Engineer: The target is a DUF4440 domain-containing protein from Pseudomonadota, possibly a single domain of it.

Target sequence: MNIDEPEALASLTEASDAYEAALQDNDLDKMDQLFWDDFRTTRFGVRENLHGIAEIREFRIQRPGGAPARDNLRRTITVFGPDHGHCAIEFRYRGNGALGRQTQMWVRLDGAWRVIGAHISLLPA

Starting nanobody, numbered sequentially along the chain: EVQLVESGGGLVQAGESLRLSCAASGSLAGLRIAGWYRQPPGKQREGVAAIVRSGITAYAESVKGRFAISKANAKNTVYLQMNSLRPEDTAVYYCKVILGRRPYWGQGTQVTVSS

Folding the sequences together gives this model.
Amino acid sequence: MNIDEPEALASLTEASDAYEAALQDNDLDKMDQLFWDDFRTTRFGVRENLHGIAEIREFRIQRPGGAPARDNLRRTITVFGPDHGHCAIEFRYRGNGALGRQTQMWVRLDGAWRVIGAHISLLPA
Amino acid sequence: EVQLVESGGGLVQAGESLRLSCAASGSLAGLRIAGWYRQPPGKQREGVAAIVRSGITAYAESVKGRFAISKANAKNTVYLQMNSLRPEDTAVYYCKVILGRRPYWGQGTQVTVSS
């Protein structure tokens, strides 16, 4: 199994950049495009466990203003074979300075990268 | 239907440079990814470099810092600049592009690096 093959790594990096921009802009349509449209998709956030794309969509609609503003401190992207990847981000919320981390499992389905699982948590103060 | 033609290969000495070109017979306006692959003698084909539509690039570890991929959309051409060549870079080099969902491959160009 090839690790960090250039085609897969470059394409996942582009998809990750697109997601981070969409998150910053609270672009609900773009974030939804980058998530796997399936009942098995998970997103475990700081205060919620979301199971399936329907719960994830509803959560984003009900969250006025979107996610708190943050600065990404470090991003690590690794691809395994042509269609599997992991993205890990360390970040700091601008409002209160809290340190957090985000991990995402990505798969490429029909030539398009999708997040199939995401976890966001904070480090204790 | 798009055809890809690689050029710029040849025989060089270690430490020298080559620039490979991959000219497309048609428009690359729908380009999602372009890449260079190589097949060393007696080995499997391996990825060398890739560039996505937005311009993000990635490289195999063995060529980082020595090779650079680029594209000229107006010329429907993809390039690979190869600097500080080594004998282990000897291979047939192939261009690949993905337009929409369809991959296209070139016929390959030989690069031979003598010690």

Analyst: All structures and binding effects here are computed predictions, not laboratory measurements.

Engineer: What does Ile56Phe do in the binder's CDR2?

Analyst: It is predicted to diminish binding sharply. Ile56 rests against Thr13 and Glu14 on a target helix, whereas the phenylalanine variant has no reliable placement. A rigid aromatic ring may be too bulky here. The starting design remains the running best.

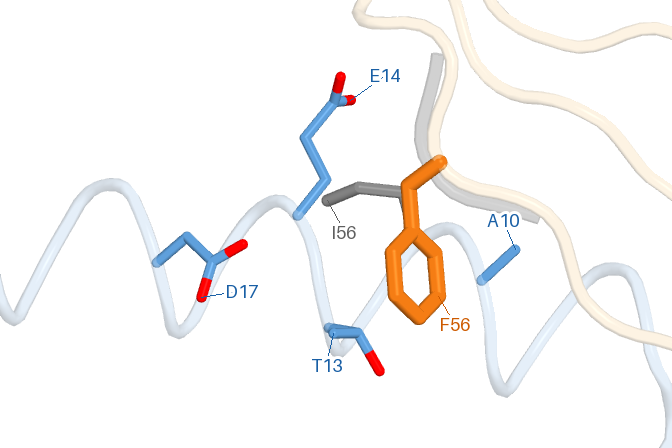
Ile56Phe near target Ala10, Thr13, Glu14 and Asp17, with the old side chain gray, the new one orange and target residues blue. In every panel, a dashed line is a polar contact in that particular model; the description keeps to bonds found in a majority of the models.

Engineer: And Arg32Lys, in CDR1?

Analyst: Predicted affinity increases, making this the running best. Arg32 only grazes the target's loop residue Gly111, and Lys32 keeps the positive charge but has no lasting partner. The contacts do not explain the gain.

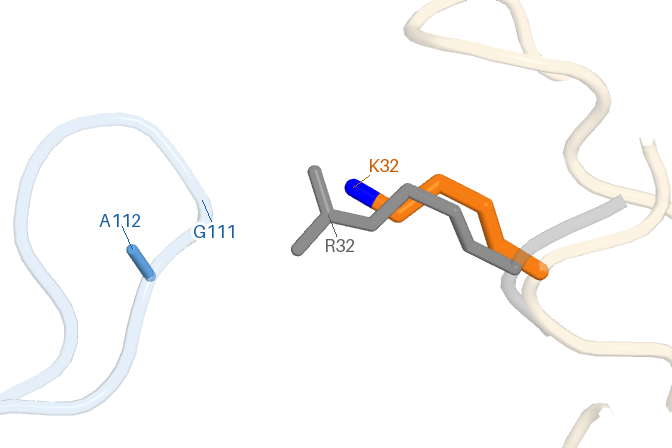
Arg32Lys beside target Gly111 and Ala112.

Engineer: With Lys32 in place, what about Ile56Val?

Analyst: Predicted binding is essentially unchanged. Valine, one carbon shorter, still meets target Thr13 but loses the contact with Glu14, apparently at little cost. The running best keeps Ile56.

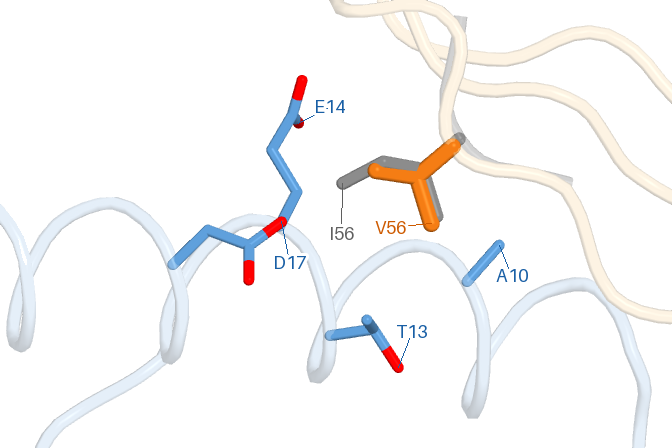
Ile56Val near target Ala10, Thr13, Glu14 and Asp17.

Engineer: How does Ala50Leu/Tyr59Phe fare in CDR2?

Analyst: The modelled interface deteriorates badly, so both are dropped. Ala50 sits against target Pro6 and Glu7, and Tyr59 just brushes Pro6; the variant has no dependable binding position. Leucine may crowd the helix, but its effect cannot be separated from losing the tyrosine hydroxyl.

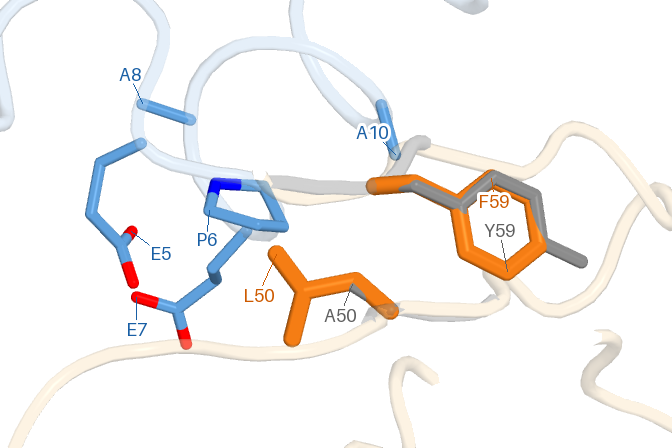
Ala50Leu/Tyr59Phe laid onto the earlier design's pose, near target Glu5, Pro6, Glu7 and Ala10.

Engineer: What happens with Ala50Thr/Ser54Thr?

Analyst: There is a large predicted loss, and neither is kept. In the running best, Ala50 meets target Pro6 and Glu7, while Ser54 hydrogen-bonds to Glu14 through both backbone and side chain. With the threonines, the complex becomes uncertain. Branching next to the backbone could disturb either site.

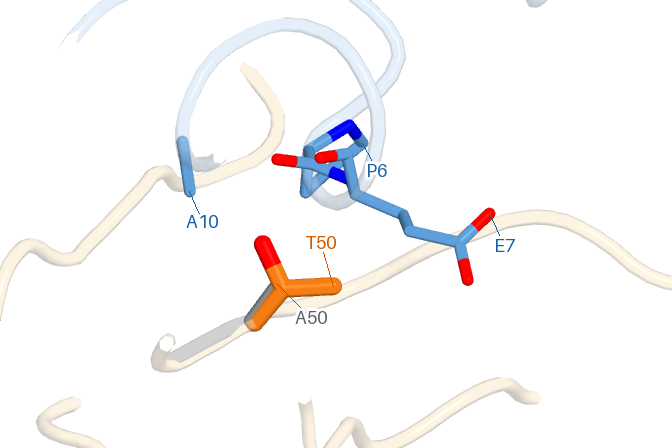
Ala50Thr laid onto the earlier design's pose, near target Pro6, Glu7 and Ala10.

Engineer: And Val52Thr, also in CDR2?

Analyst: The modelled interface improves, and Thr52 joins Lys32 in the running best. Val52 touches target Ala10, Ser11 and Glu14. Threonine loses Ser11 but keeps the others and adds a hydrogen bond to Glu14. It probably suits this spot by offering the carboxylate a hydroxyl while preserving valine's shape. Binder Lys32 also gains a hydrogen bond to the backbone of target Gly111.

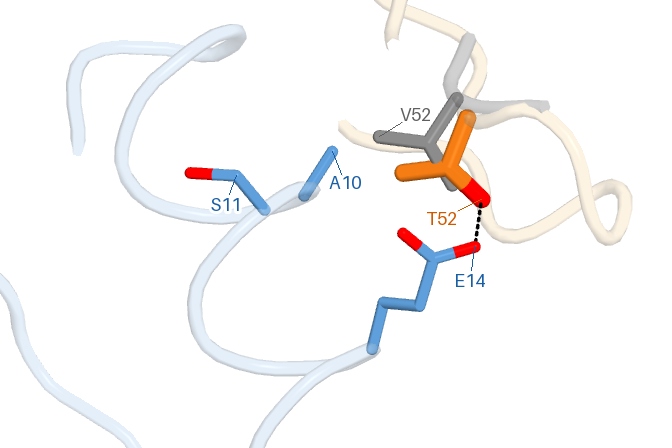
Val52Thr beside target Ala10, Ser11 and Glu14.

Engineer: What does Ile33Arg do in CDR1?

Analyst: Predicted affinity decreases steeply, so Ile33 stays. Isoleucine lies against target Glu7 and Ser11, while the arginine variant finds no convincing arrangement. Although a positive charge might seem to suit Glu7, this site appears to prefer compact, nonpolar contact.

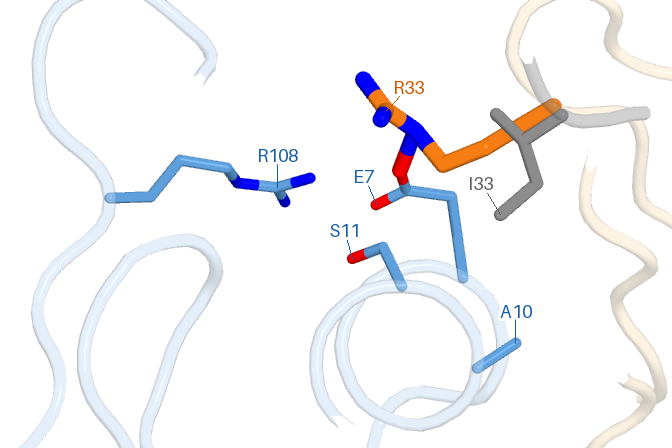
Ile33Arg near target Glu7, Ala10, Ser11 and Arg108.

Engineer: How about Ser54Arg/Arg101Asn, spanning CDR2 and CDR3?

Analyst: The pair is predicted to diminish binding greatly and is discarded. Arg54 keeps the backbone hydrogen bond to target Glu14 and replaces serine's side-chain bond with a salt bridge and packing. Asn101 loses arginine's faint contact with target Asp110, and binder Ile56 gains contact with Ala10. These changes do not explain so large a loss, but they show that a new salt bridge need not mean a better design.

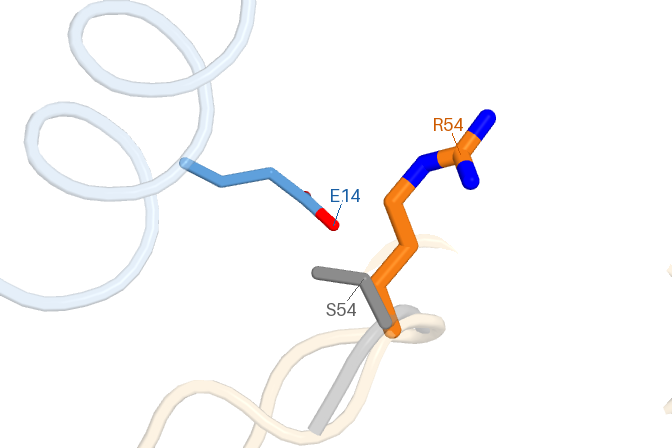
Ser54Arg beside target Glu14.

Engineer: What comes of Ile33Val/Thr52Ser?

Analyst: A predicted loss, leaving the running best unchanged. Val33 keeps target Glu7 but loses Ser11. Ser52 retains the hydrogen bond to Glu14 but no longer reaches Ala10, and binder Arg53 gains a backbone hydrogen bond to Glu14. Each mutation removes a methyl group, so looser packing at either site could be responsible.

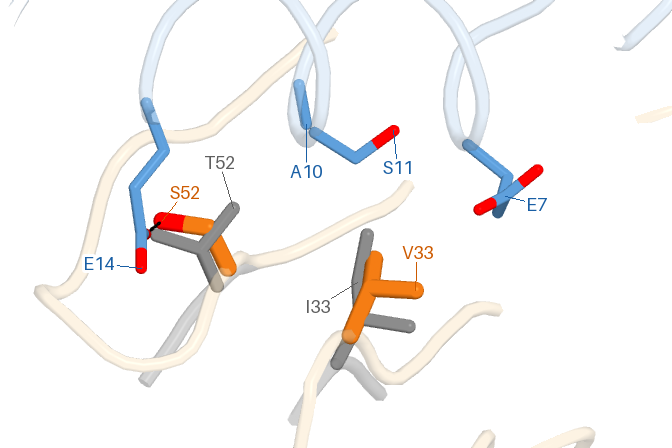
Ile33Val/Thr52Ser near target Glu7, Ala10, Ser11 and Glu14.

Engineer: And Ile56His?

Analyst: Predicted affinity decreases, and histidine is not kept. It maintains isoleucine's contacts with target Thr13 and Glu14, and extends to Asp17, forming a hydrogen bond. That bond may not repay the cost of fitting a polar ring where an aliphatic side chain sat.

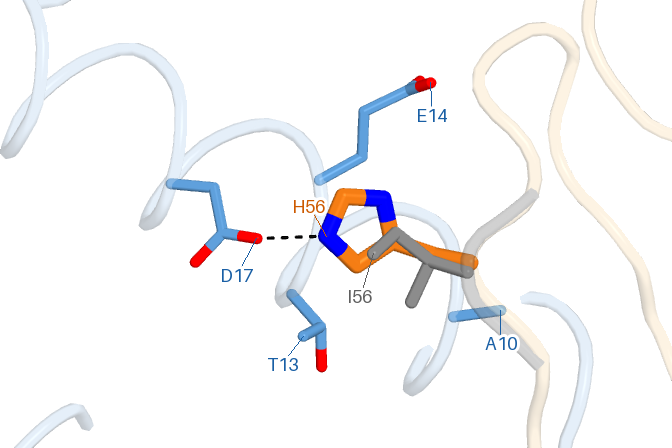
Ile56His near target Ala10, Thr13, Glu14 and Asp17.

Engineer: What about Ile56Val/Ile98Thr, in CDR2 and CDR3?

Analyst: Together they are predicted to boost binding, and both enter the running best alongside Lys32 and Thr52. Val56 touches target Ala10 as well as isoleucine's partners, Thr13 and Glu14. Ile98 skims Glu7, whereas Thr98 has no persistent contact. Valine may nestle closer to the helix, but it was neutral alone, before Thr52 arrived, so neither mutation can take sole credit.

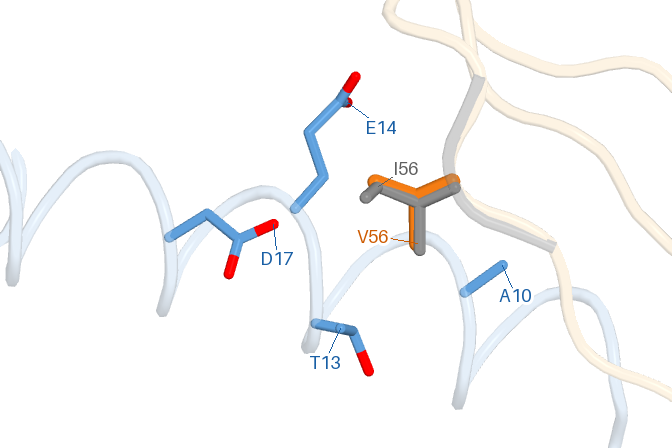
Ile56Val near target Ala10, Thr13, Glu14 and Asp17.

Engineer: From that design, what does Thr52Arg do?

Analyst: The modelled interface deteriorates severely, so Thr52 stays. Threonine fits against target Ala10 and hydrogen-bonds to Glu14; with arginine, the nanobody cannot be placed reliably. There is probably too little room for such a long side chain, however suitable its charge.

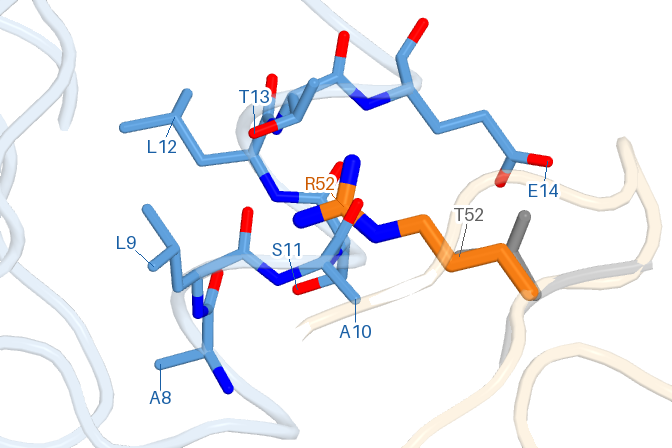
Thr52Arg laid onto the earlier design's pose, along target Ala10, Ser11, Thr13 and Glu14.

Engineer: And Thr52Asp/Ser54Asn?

Analyst: That step brings a large predicted loss and is set aside. Both original hydroxyls hydrogen-bond to target Glu14, and without them no clear binding arrangement emerges. Aspartate would put a negative charge beside the glutamate, which plausibly repels it, though asparagine may contribute too.

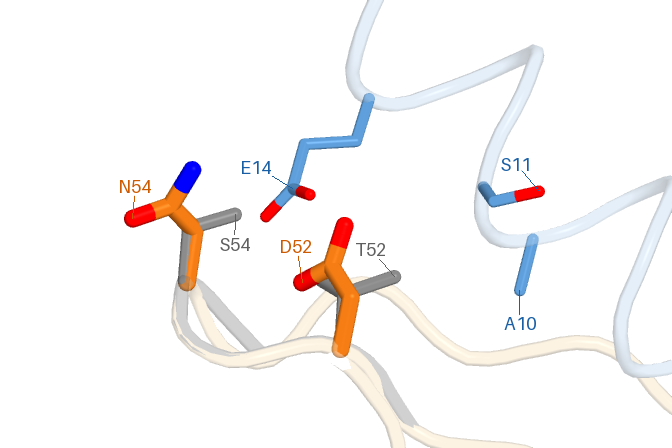
Thr52Asp/Ser54Asn laid onto the earlier design's pose, near target Ala10, Ser11 and Glu14.

Engineer: How does Ile33Lys/Ala50Asp turn out?

Analyst: Predicted affinity falls sharply, and neither carries forward. Ile33 normally meets target Glu7, and Ala50 meets Pro6 and Glu7. The variant docks differently: Lys33 forms a salt bridge with target Glu55 and a hydrogen bond to the His51 backbone, while Asp50 lies against target Phe39. The shift suggests that the original site accommodates this charged pair poorly.

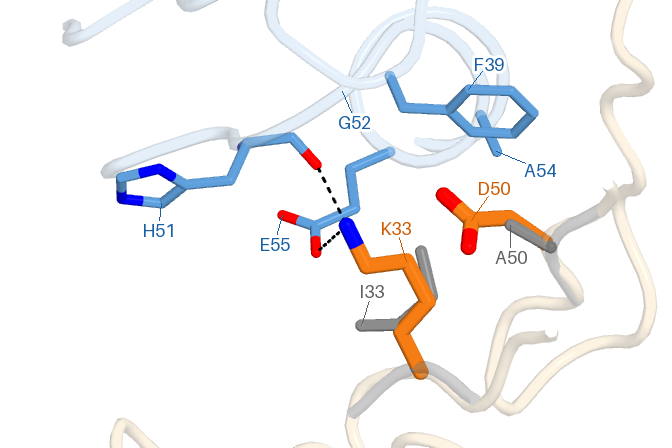
Ile33Lys/Ala50Asp near target Phe39, His51 and Glu55, with the old binder laid onto the new pose.

Engineer: What about Ala50Val by itself?

Analyst: It is predicted to diminish binding heavily, so alanine remains. Its snug contact with target Pro6 and Glu7 gives way to an uncertain complex. This step isolates position 50 and suggests that even valine is too large, consistent with the paired leucine, threonine and aspartate variants.

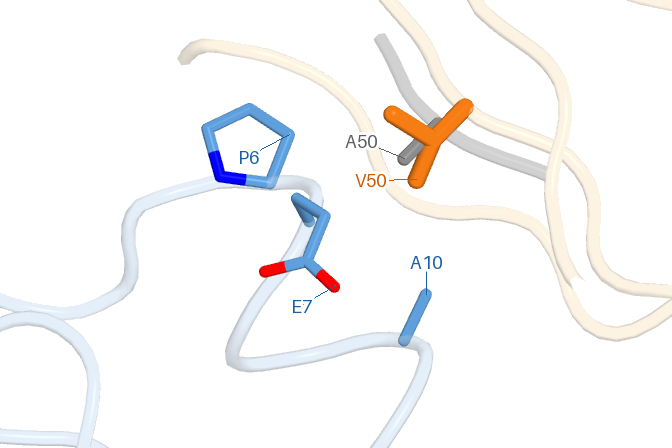
Ala50Val near target Pro6, Glu7 and Ala10.

Engineer: And Ile33Val/Thr52Asn?

Analyst: The predicted loss is large, and the running best stands. Ile33 contacts target Glu7, and Thr52 contacts Ala10 and Glu14, but the variant has no trustworthy placement. Val33 stayed at the site when paired with Ser52, so asparagine's larger amide is the likelier cause, although the backgrounds differ.

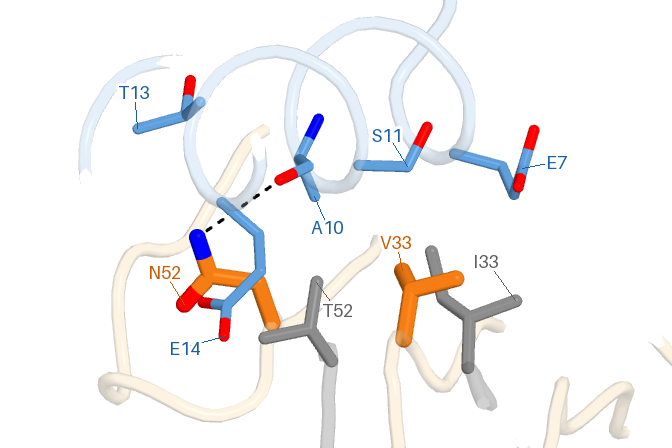
Ile33Val/Thr52Asn near target Glu7, Ala10, Ser11 and Glu14.

Engineer: What does Val56Met do?

Analyst: The modelled interface deteriorates, so valine stays. Methionine keeps target Ala10 and Thr13 but loses Glu14. Since losing Glu14 cost little with valine earlier, methionine's length and flexibility may matter more than that contact.

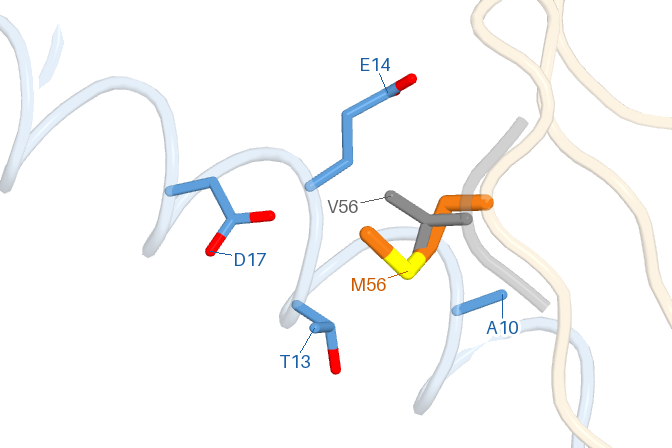
Val56Met near target Ala10, Thr13, Glu14 and Asp17.

Engineer: And Val56Trp?

Analyst: Predicted affinity decreases drastically, and it is dropped. Valine lies across target Ala10, Thr13 and Glu14, whereas tryptophan leaves the complex poorly defined. As with phenylalanine, a bulky ring seems not to fit against this helix.

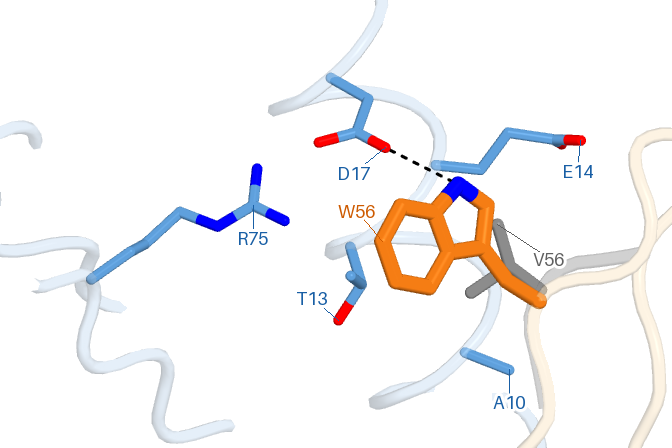
Val56Trp near target Ala10, Thr13, Glu14, Asp17 and Arg75.

Engineer: Which design is best overall?

Analyst: The one carrying Arg32Lys/Val52Thr/Ile56Val/Ile98Thr. It shows a large predicted gain over the start, with a confidently modelled interface.

Final sequence: EVQLVESGGGLVQAGESLRLSCAASGSLAGLKIAGWYRQPPGKQREGVAAITRSGVTAYAESVKGRFAISKANAKNTVYLQMNSLRPEDTAVYYCKVTLGRRPYWGQGTQVTVSS

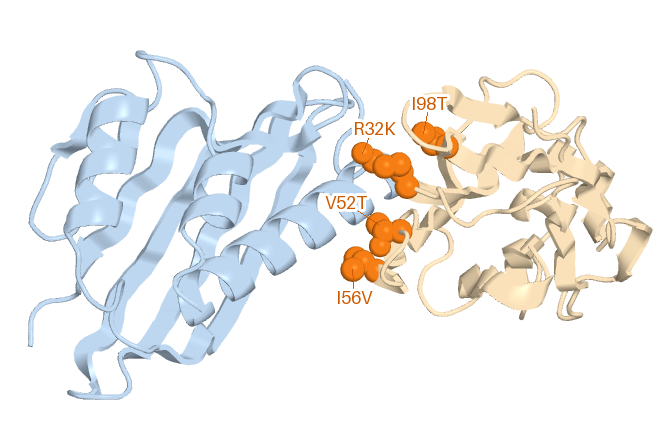
The final complex, with the target pale blue, the binder pale orange and side chains that differ from the start as orange spheres.

Engineer: What does this target want from a binder?

Analyst: The predictions favor compact side chains, mostly from CDR2, fitted along the target helix from Pro6 to Glu14. Binder Ile33 supplies nonpolar contact with Glu7, and tiny Ala50 sits against Pro6 and Glu7. Ala58, never varied, covers Pro6, Leu9 and Ala10. Thr52 and Ser54 offer small hydroxyl-bearing side chains to Glu14, with Thr52 also touching Ala10. Position 56 suits a branched aliphatic residue, valine or isoleucine, over Thr13 and Glu14. Lys32 and Thr98 belong to the favored design, though their roles are unclear.

The predictions argue against enlarging position 50, placing rings or methionine at 56, and putting arginine at 33 or 52. Every variant that adds a charge at 33, 50, 52 or 54 fares much worse, so this acidic helix appears to reward close fit and small hydrogen-bond donors over charge pairing.